# Edits to a minibinder for a Nitrosospira tautomerase

A tryptophan stands out in this site on a tautomerase from Nitrosospira sp. NpAV. It lies in a loop, and the rest of the site includes a β-strand and helical surfaces. The binder is a 73-residue miniprotein. Every structure and outcome here comes from a prediction model, so effects on binding are informed guesses and not measurements.

Target: MPFISIRITREGATAQQKAQIIREVTETLERVLHKPPEWTHVVIEEIDTDNWGVGGRTITEIRKSQREHDDP

Starting binder: MKDKRKKLKLTLRLYFSGGDSVTVTITIDDDDITIDIELAPKGPGKPDKIIRKIITIIKLVILIAKNLKKKKH

Here is the predicted structure of the unmutated complex.
């Protein structure tokens, strides 16, 4: 049973865009590895940037500091 | 004749311009394939470009998995 887990920050992807990921991944597994689509699981988890930390800072904090450096 | 260690795990860290990275973990355990992708762009991105990147990476990883299964024998 293929299990595909995709964890990303919330970036405003539409339901249609997420369905495209699921469709294309499932089709590729069938074509390349001969996995029946009915056995393939694809899970997309969107995480608010306030809930994702890197190096002790949230993605929200990192993005805010980068905007403050764009002026030079 | 079955080896209980018919398990393969590979972790890839892909770096892109702008300092973003994607972590991909591939686990192959007999017929079970798990692919885990983690992406947290440090700058705001456009969803259509992020989605295209994810699809491209997954397609590449599936091709890698195909070649790894050929080496199990």
């Amino acid at each position: 049973m293929p299990f595909i887990s995709i964890r990303i920050t919330r970036e405003g992807a539409t339901a249609q865009q997420k369905a495209q990921i699921i469709r294309e991944v499932t089709e590729t597994l069938e074509r390349v590895l001969h996995k029946p689509p009915e056995w393939t699981h694809v899970v997309i988890e969107e995480i608010d940037t306030d809930n994702w930390g890197v190096g002790g800072r949230t993605i929200t904090e990192i993005r805010k500091s980068q905007r403050e450096h764009d002026d030079p | 004749m079955k080896d209980k260690r018919k398990k393969l795990k590979l972790t890839l860290r892909l770096y892109f311009s702008g300092g973003d990275s994607v972590t991909v973990t591939i686990t192959i355990d007999d017929d079970d394939i798990t692919i885990d992708i983690e992406l947290a762009p440090k700058g705001p991105g456009k969803p259509d470009k992020i989605i295209r990147k994810i699809i491209t990476i997954i397609k590449l990883v599936i091709l890698i998995a195909k070649n790894l299964k050929k080496k199990k024998h």

The binder's third strand pairs with the target's first, its helix lies against the target's Gln17–Leu33 stretch, and the loop between them passes the target's Trp52 and Arg63. Each candidate is made from the best design so far, called the reference, and compared with it. All changes are in the binder.

## P41G

Pro41, in the loop, hydrogen-bonds through its backbone to the target's Arg63. What does glycine do here?

Result: The modelled interaction gets much weaker. Gly41 keeps that bond and adds one to the target's Thr9, but binder Pro44 loses its packing on Arg63. Proline's ring probably helps hold the loop in shape.

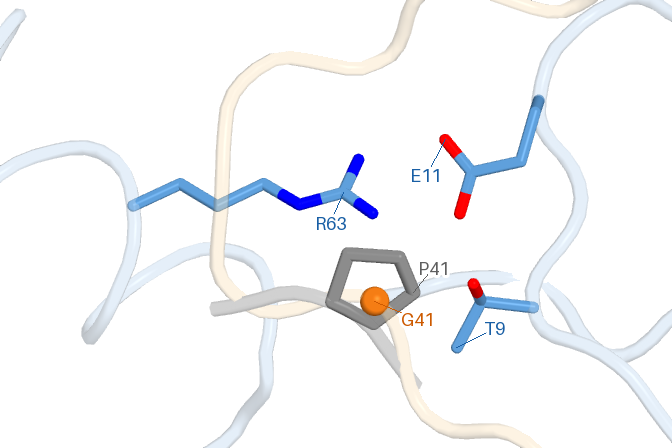
P41G near target Thr9, Glu11 and Arg63, with the old side chain gray, the new one orange and target residues blue. Each close-up shows one of several predicted models, with close polar atoms joined by dashes; some don't hold up in repeat predictions, and the text doesn't count them.

## K42E

Lys42 packs on the target's Ile62. How does reversing its charge play out?

Result: The change is computed to be strongly unfavorable. Glu42 leaves Ile62 and only grazes the target's Arg63 and Gln66. Lysine's longer hydrocarbon stem may suit this greasy spot better than a carboxylate.

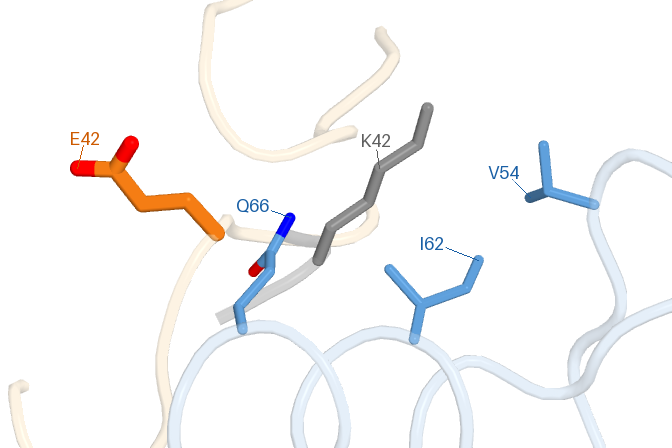
K42E with target Val54, Ile62 and Gln66.

## L39K, P41A and K59N

Leu39 pairs with the target's Arg7 and Thr9, Pro41 bonds to its Arg63, and Lys59 forms a salt bridge with its Glu24 and packs on Thr28. What follows when all three change?

Result: This candidate underperforms badly in silico. The backbone bonds survive, and Ala41 adds one to Thr9, but Asn59 offers only a hydrogen bond to Thr28. Losing the salt bridge or the proline could be responsible, though no change is isolated.

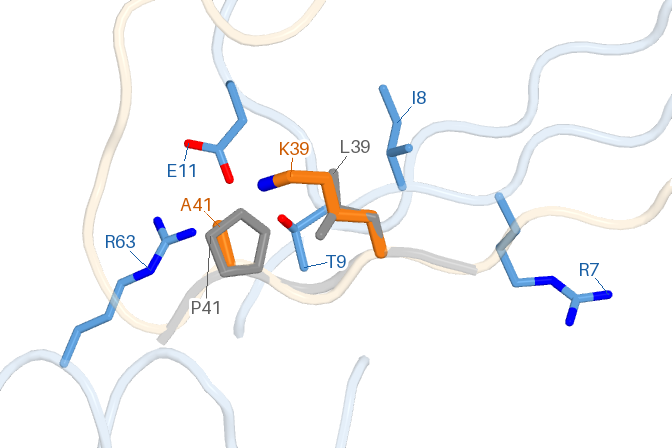
L39K and P41A with target Arg7, Ile8, Thr9, Glu11 and Arg63.

## I33V, G45I and L63R

Ile33 pairs with the target's Phe3, Gly45 grazes its Glu11, and Leu63 packs on its Val32. How does this combination compare?

Result: The modelled interaction gets stronger, and this candidate becomes the reference. Val33 keeps the pairing and packs on the target's Pro2 and Leu33, Ile45 packs on Glu11, and the binder's new Arg63 has no steady partner. Binder Ile37, Ile50 and Ile54 also gain packing. A snugger fit may explain the gain, but the credit cannot be divided.

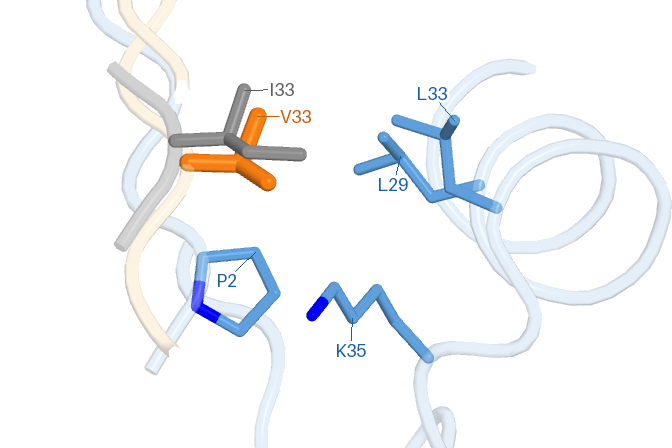
I33V with target Pro2, Leu29, Leu33 and Lys35.

## I35P, L39P and I51M

Ile35 pairs with the target's Phe3 and Ser5 and packs on its Ile4. Leu39 pairs farther along that strand, and Ile51 packs on the target's Gln17 and Ile21. What happens with two prolines and a methionine?

Result: The set is computed to be highly unfavorable, and the binder cannot be placed reliably. Proline lacks the amide hydrogen used in strand pairing, so a disrupted sheet is the likely cause. Met51 cannot be judged separately.

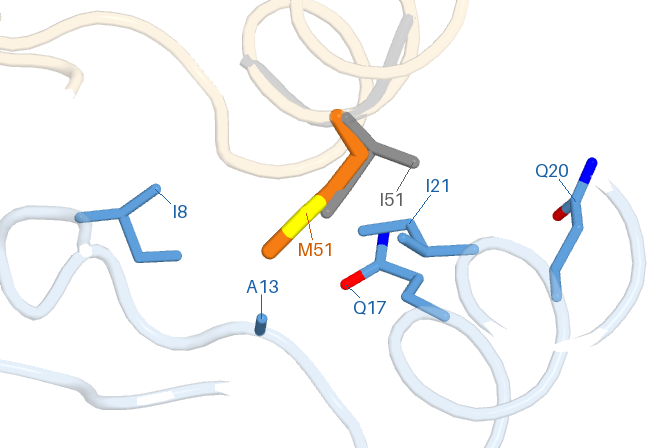
I51M with target Ile8, Ala13, Gln17, Gln20 and Ile21.

## L39V, I55H and I58L

Leu39 pairs with the target's Arg7 and Thr9. Ile55 packs on the target's Gln20, Ile21 and Glu24, and Ile58 on its Ile6 and Val25. What do these replacements bring?

Result: The candidate underperforms by a wide margin in silico, with no dependable binding arrangement to inspect. A polar histidine against Ile21 is one suspect, but the cause remains open.

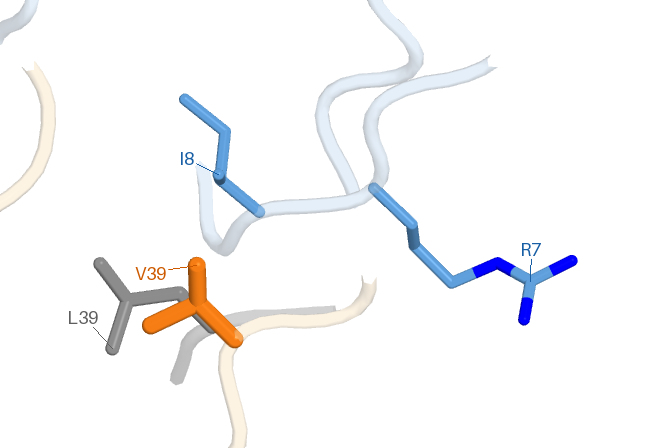
L39V with target Arg7 and Ile8.

## I62V

The binder's Ile62 packs on the target's Thr28, Leu29, Val32 and Leu33. What is the effect of removing a methyl group?

Result: The modelled interaction is about the same, and the reference stays. Val62 loses Leu29 but holds the others, which apparently suffices in this design.

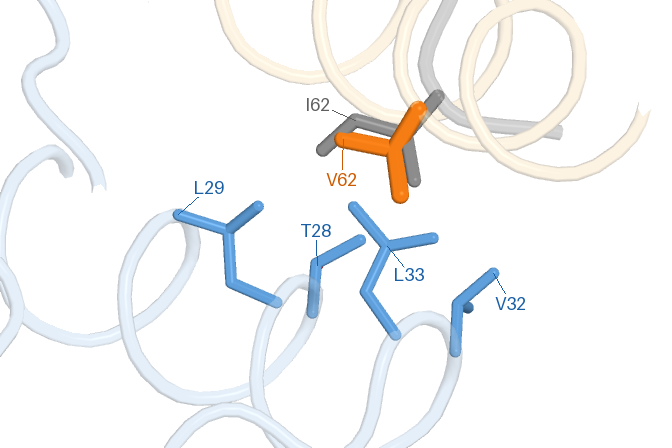
I62V with target Thr28, Leu29, Val32 and Leu33.

## I55V

Ile55 rests on the target's Gln20, Ile21 and Glu24. How does valine fare in its place?

Result: The change is computed to be roughly neutral and is not kept. Val55 gives up Gln20 but still covers Ile21 and Glu24, perhaps the more useful part of the patch.

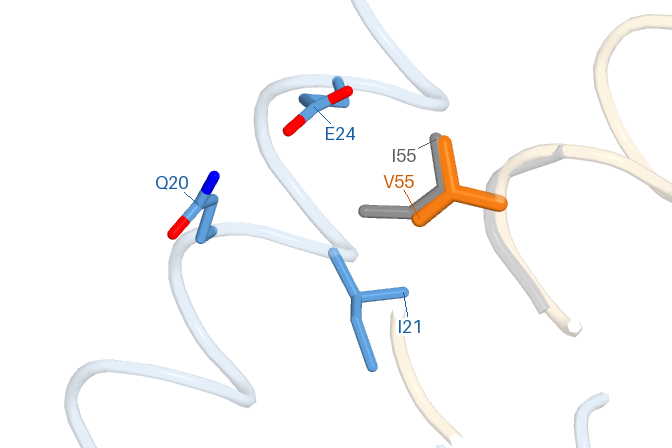
I55V with target Gln20, Ile21 and Glu24.

## I35V, A40L and P44K

Ile35 pairs with the target's strand and packs on its Ile4, Ala40 packs on its Trp52 and Ile59, and Pro44 on its Arg63. Where does changing all three lead?

Result: The modelled interaction gets far weaker. Val35 and Leu40 keep their partners, but Lys44 only brushes the target's Glu11 and Arg63, and binder Leu39 loses its backbone bond to Thr9. Extra bulk at 40 or the missing proline may shift the loop and the strand's end.

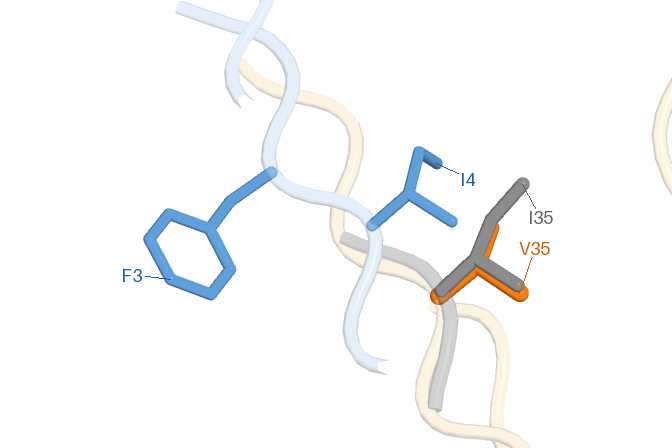
I35V with target Phe3 and Ile4.

## I58F

Ile58 packs on the target's Ile6 and Val25. What difference does an aromatic ring make?

Result: In silico, the candidate performs on a par with the reference, which stands. Phe58 keeps Val25 and trades Ile6 for the target's Ile4, Thr28 and Leu29, while binder Ile55 and Lys59 lose some packing. The gains and losses seem to cancel.

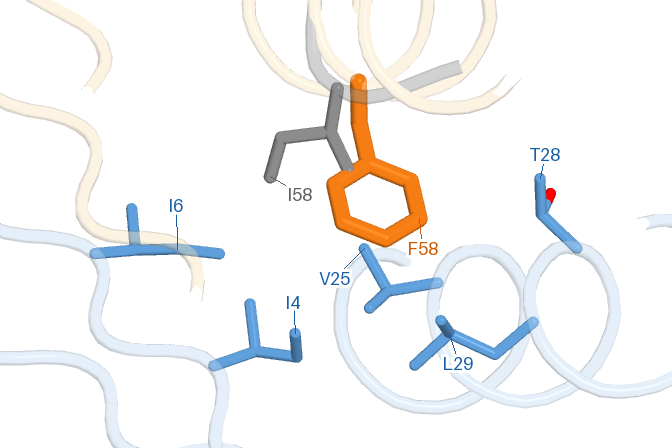
I58F with target Ile4, Ile6, Val25, Thr28 and Leu29.

## D36Q

Asp36 makes only glancing contact with the target's Ser5. How does a longer, neutral side chain compare?

Result: The modelled interaction hardly changes, so Asp36 stays. Gln36 packs on Ser5, but binder Val33 and Ile37 lose contacts, possibly offsetting that.

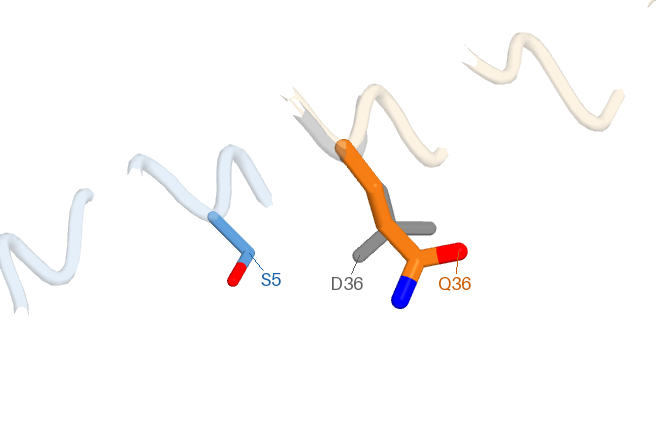
D36Q with target Ser5.

## E38Y

Glu38 forms a salt bridge with the target's Arg7 and packs on its Trp52. What comes of swapping the charge for a ring?

Result: This candidate outperforms the reference in silico and replaces it. Tyr38 packs on both Arg7 and Trp52. Aromatic rings sit well against arginine's flat charged group and against tryptophan, which plausibly more than repays the lost salt bridge.

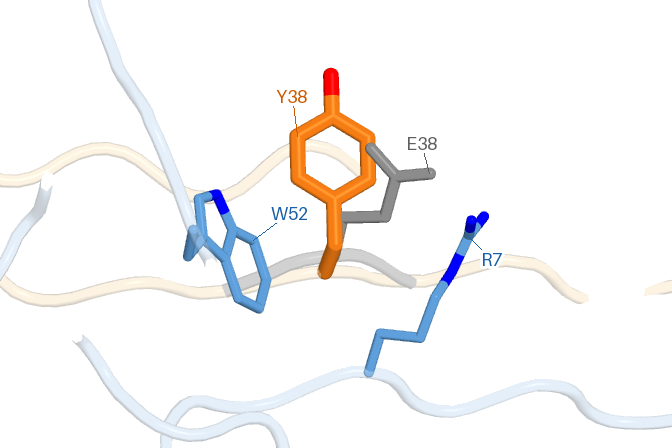
E38Y with target Arg7 and Trp52.

## K42W, G43Y and K66F

Lys42 packs on the target's Ile62, and the backbone of Gly43 bonds to the target's Arg63. Lys66 packs on the target's Val32 and Leu33 and bonds to the Val32 backbone. How do three aromatics fare?

Result: Together they are computed to be very unfavorable. These contacts persist except for the hydrogen bond from position 66, so the contacts say little about why the drop is so large. The loop may need a backbone shape that favors glycine at 43.

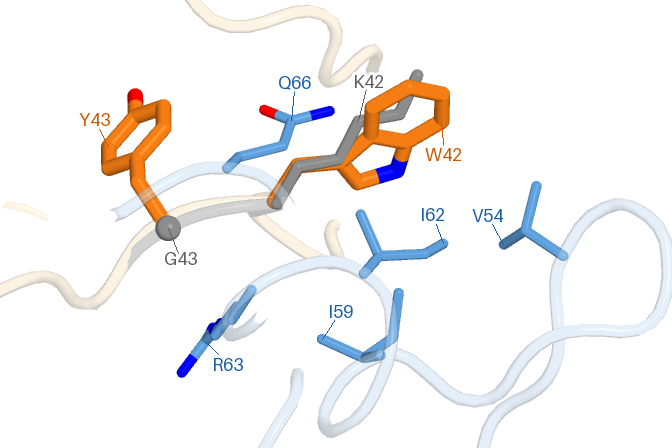
K42W and G43Y with target Val54, Ile59, Ile62, Arg63 and Gln66.

## P41G, K42A and P47G

Pro41 bonds to the target's Arg63, Lys42 packs on the target's Ile62, and Pro47 on its Gly12 and Ala13. What happens with smaller residues at each?

Result: The modelled interaction gets much weaker. All three new residues merely skim the target, and binder Ala40 loses the target's Ile59. A looser loop would fit the earlier result for P41G alone.

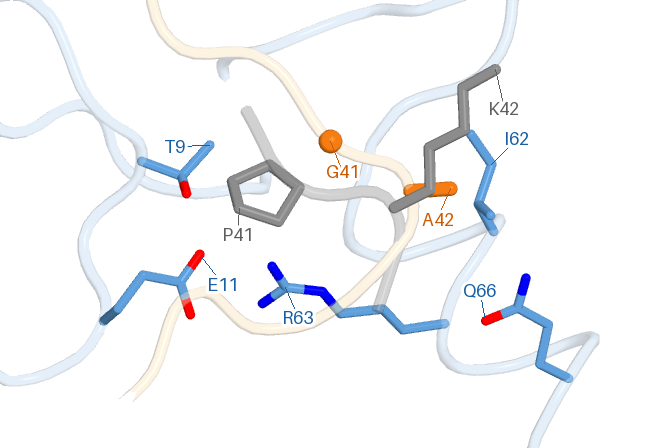
K42A and P41G with target Thr9, Glu11, Ile62, Arg63 and Gln66.

## Y38V, A40E and K42A

Tyr38 packs on the target's Arg7 and Trp52, Ala40 on its Trp52 and Ile59, and Lys42 on its Ile62. How does this trio of changes turn out?

Result: The candidate underperforms severely in silico. Val38 keeps both partners, but Glu40 loses Ile59 and Ala42 loses Ile62. Backbone bonds from binder Leu39 and Pro41 to the target's Thr9 and Arg63 also disappear. As with leucine, a larger residue at 40 may displace the loop, though the other changes could contribute.

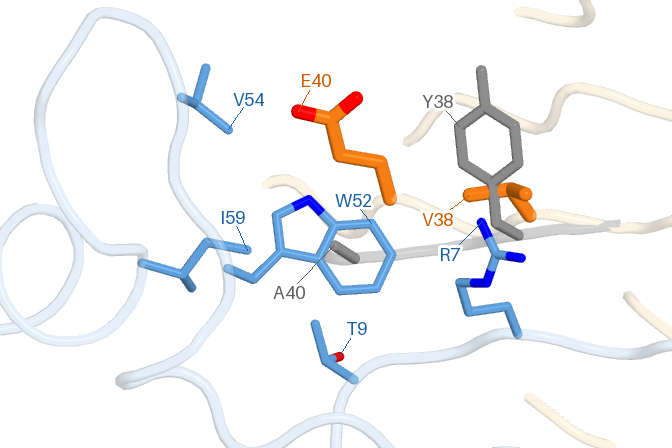
Y38V and A40E with target Arg7, Thr9, Trp52, Val54 and Ile59.

## I62V alongside Tyr38

The binder's Ile62 still packs on the target's Thr28, Leu29, Val32 and Leu33. What does valine do in the current reference?

Result: This time the change is computed to be unfavorable. Val62 keeps all those partners, while binder Val33, Ile37 and Ile55 lose some packing. Similar losses accompanied the earlier neutral result, so the contacts do not explain the difference.

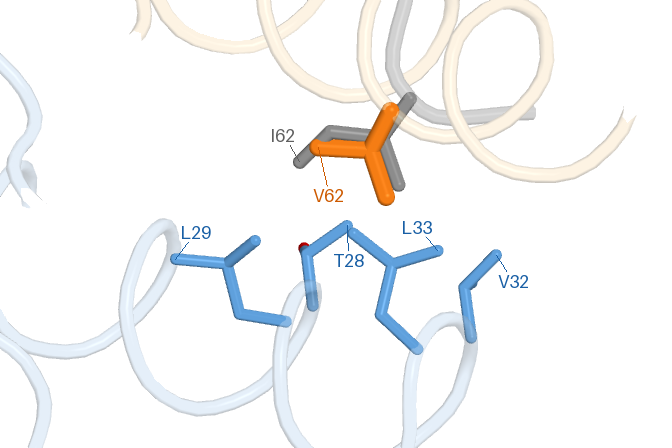
I62V with target Thr28, Leu29, Val32 and Leu33.

## The overall best design

The best design carries I33V, G45I, L63R and E38Y. It outperforms the starting binder in silico, and its interface is predicted with confidence.

Final binder: MKDKRKKLKLTLRLYFSGGDSVTVTITIDDDDVTIDIYLAPKGPIKPDKIIRKIITIIKLVIRIAKNLKKKKH

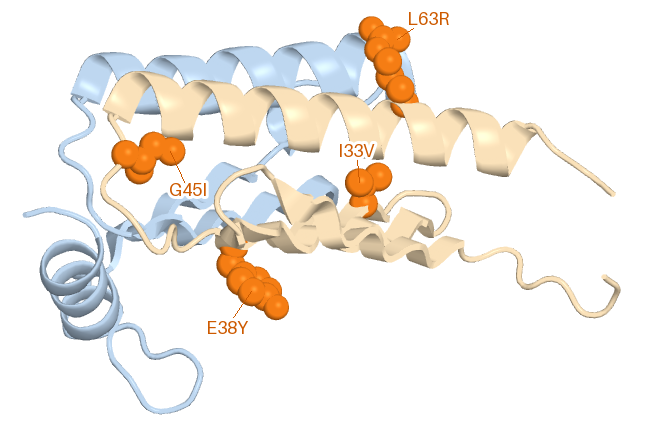
The final complex, with the target pale blue, the binder pale orange and side chains that differ from the start as orange spheres.

## What this target wants

The predictions favor a binder strand that pairs, through positions 33, 35, 37 and 39, with the target's Phe3, Ser5, Arg7 and Thr9. Those positions carry aliphatic side chains and should probably avoid proline. At 38, tyrosine is favored over glutamate against the target's Arg7 and Trp52.

In the binder's loop, they favor Pro41 and Lys42, where even single changes bring large predicted losses. Ala40, Gly43, Pro44 and Pro47 are also worth keeping, although they were only changed in groups. Avoid loosening, crowding or adding negative charge to this loop. Val33, Ile45 and the binder's Arg63 are supported only as a set.

Along the binder's helix, the modelled interface rests on hydrophobic residues at 50, 51, 54, 55, 58 and 62, with Lys59 facing the target's Glu24 and Lys66 reaching its Val32. Valine at 55 and phenylalanine at 58 are tolerated without predicted gain, while isoleucine is the safer choice at 62.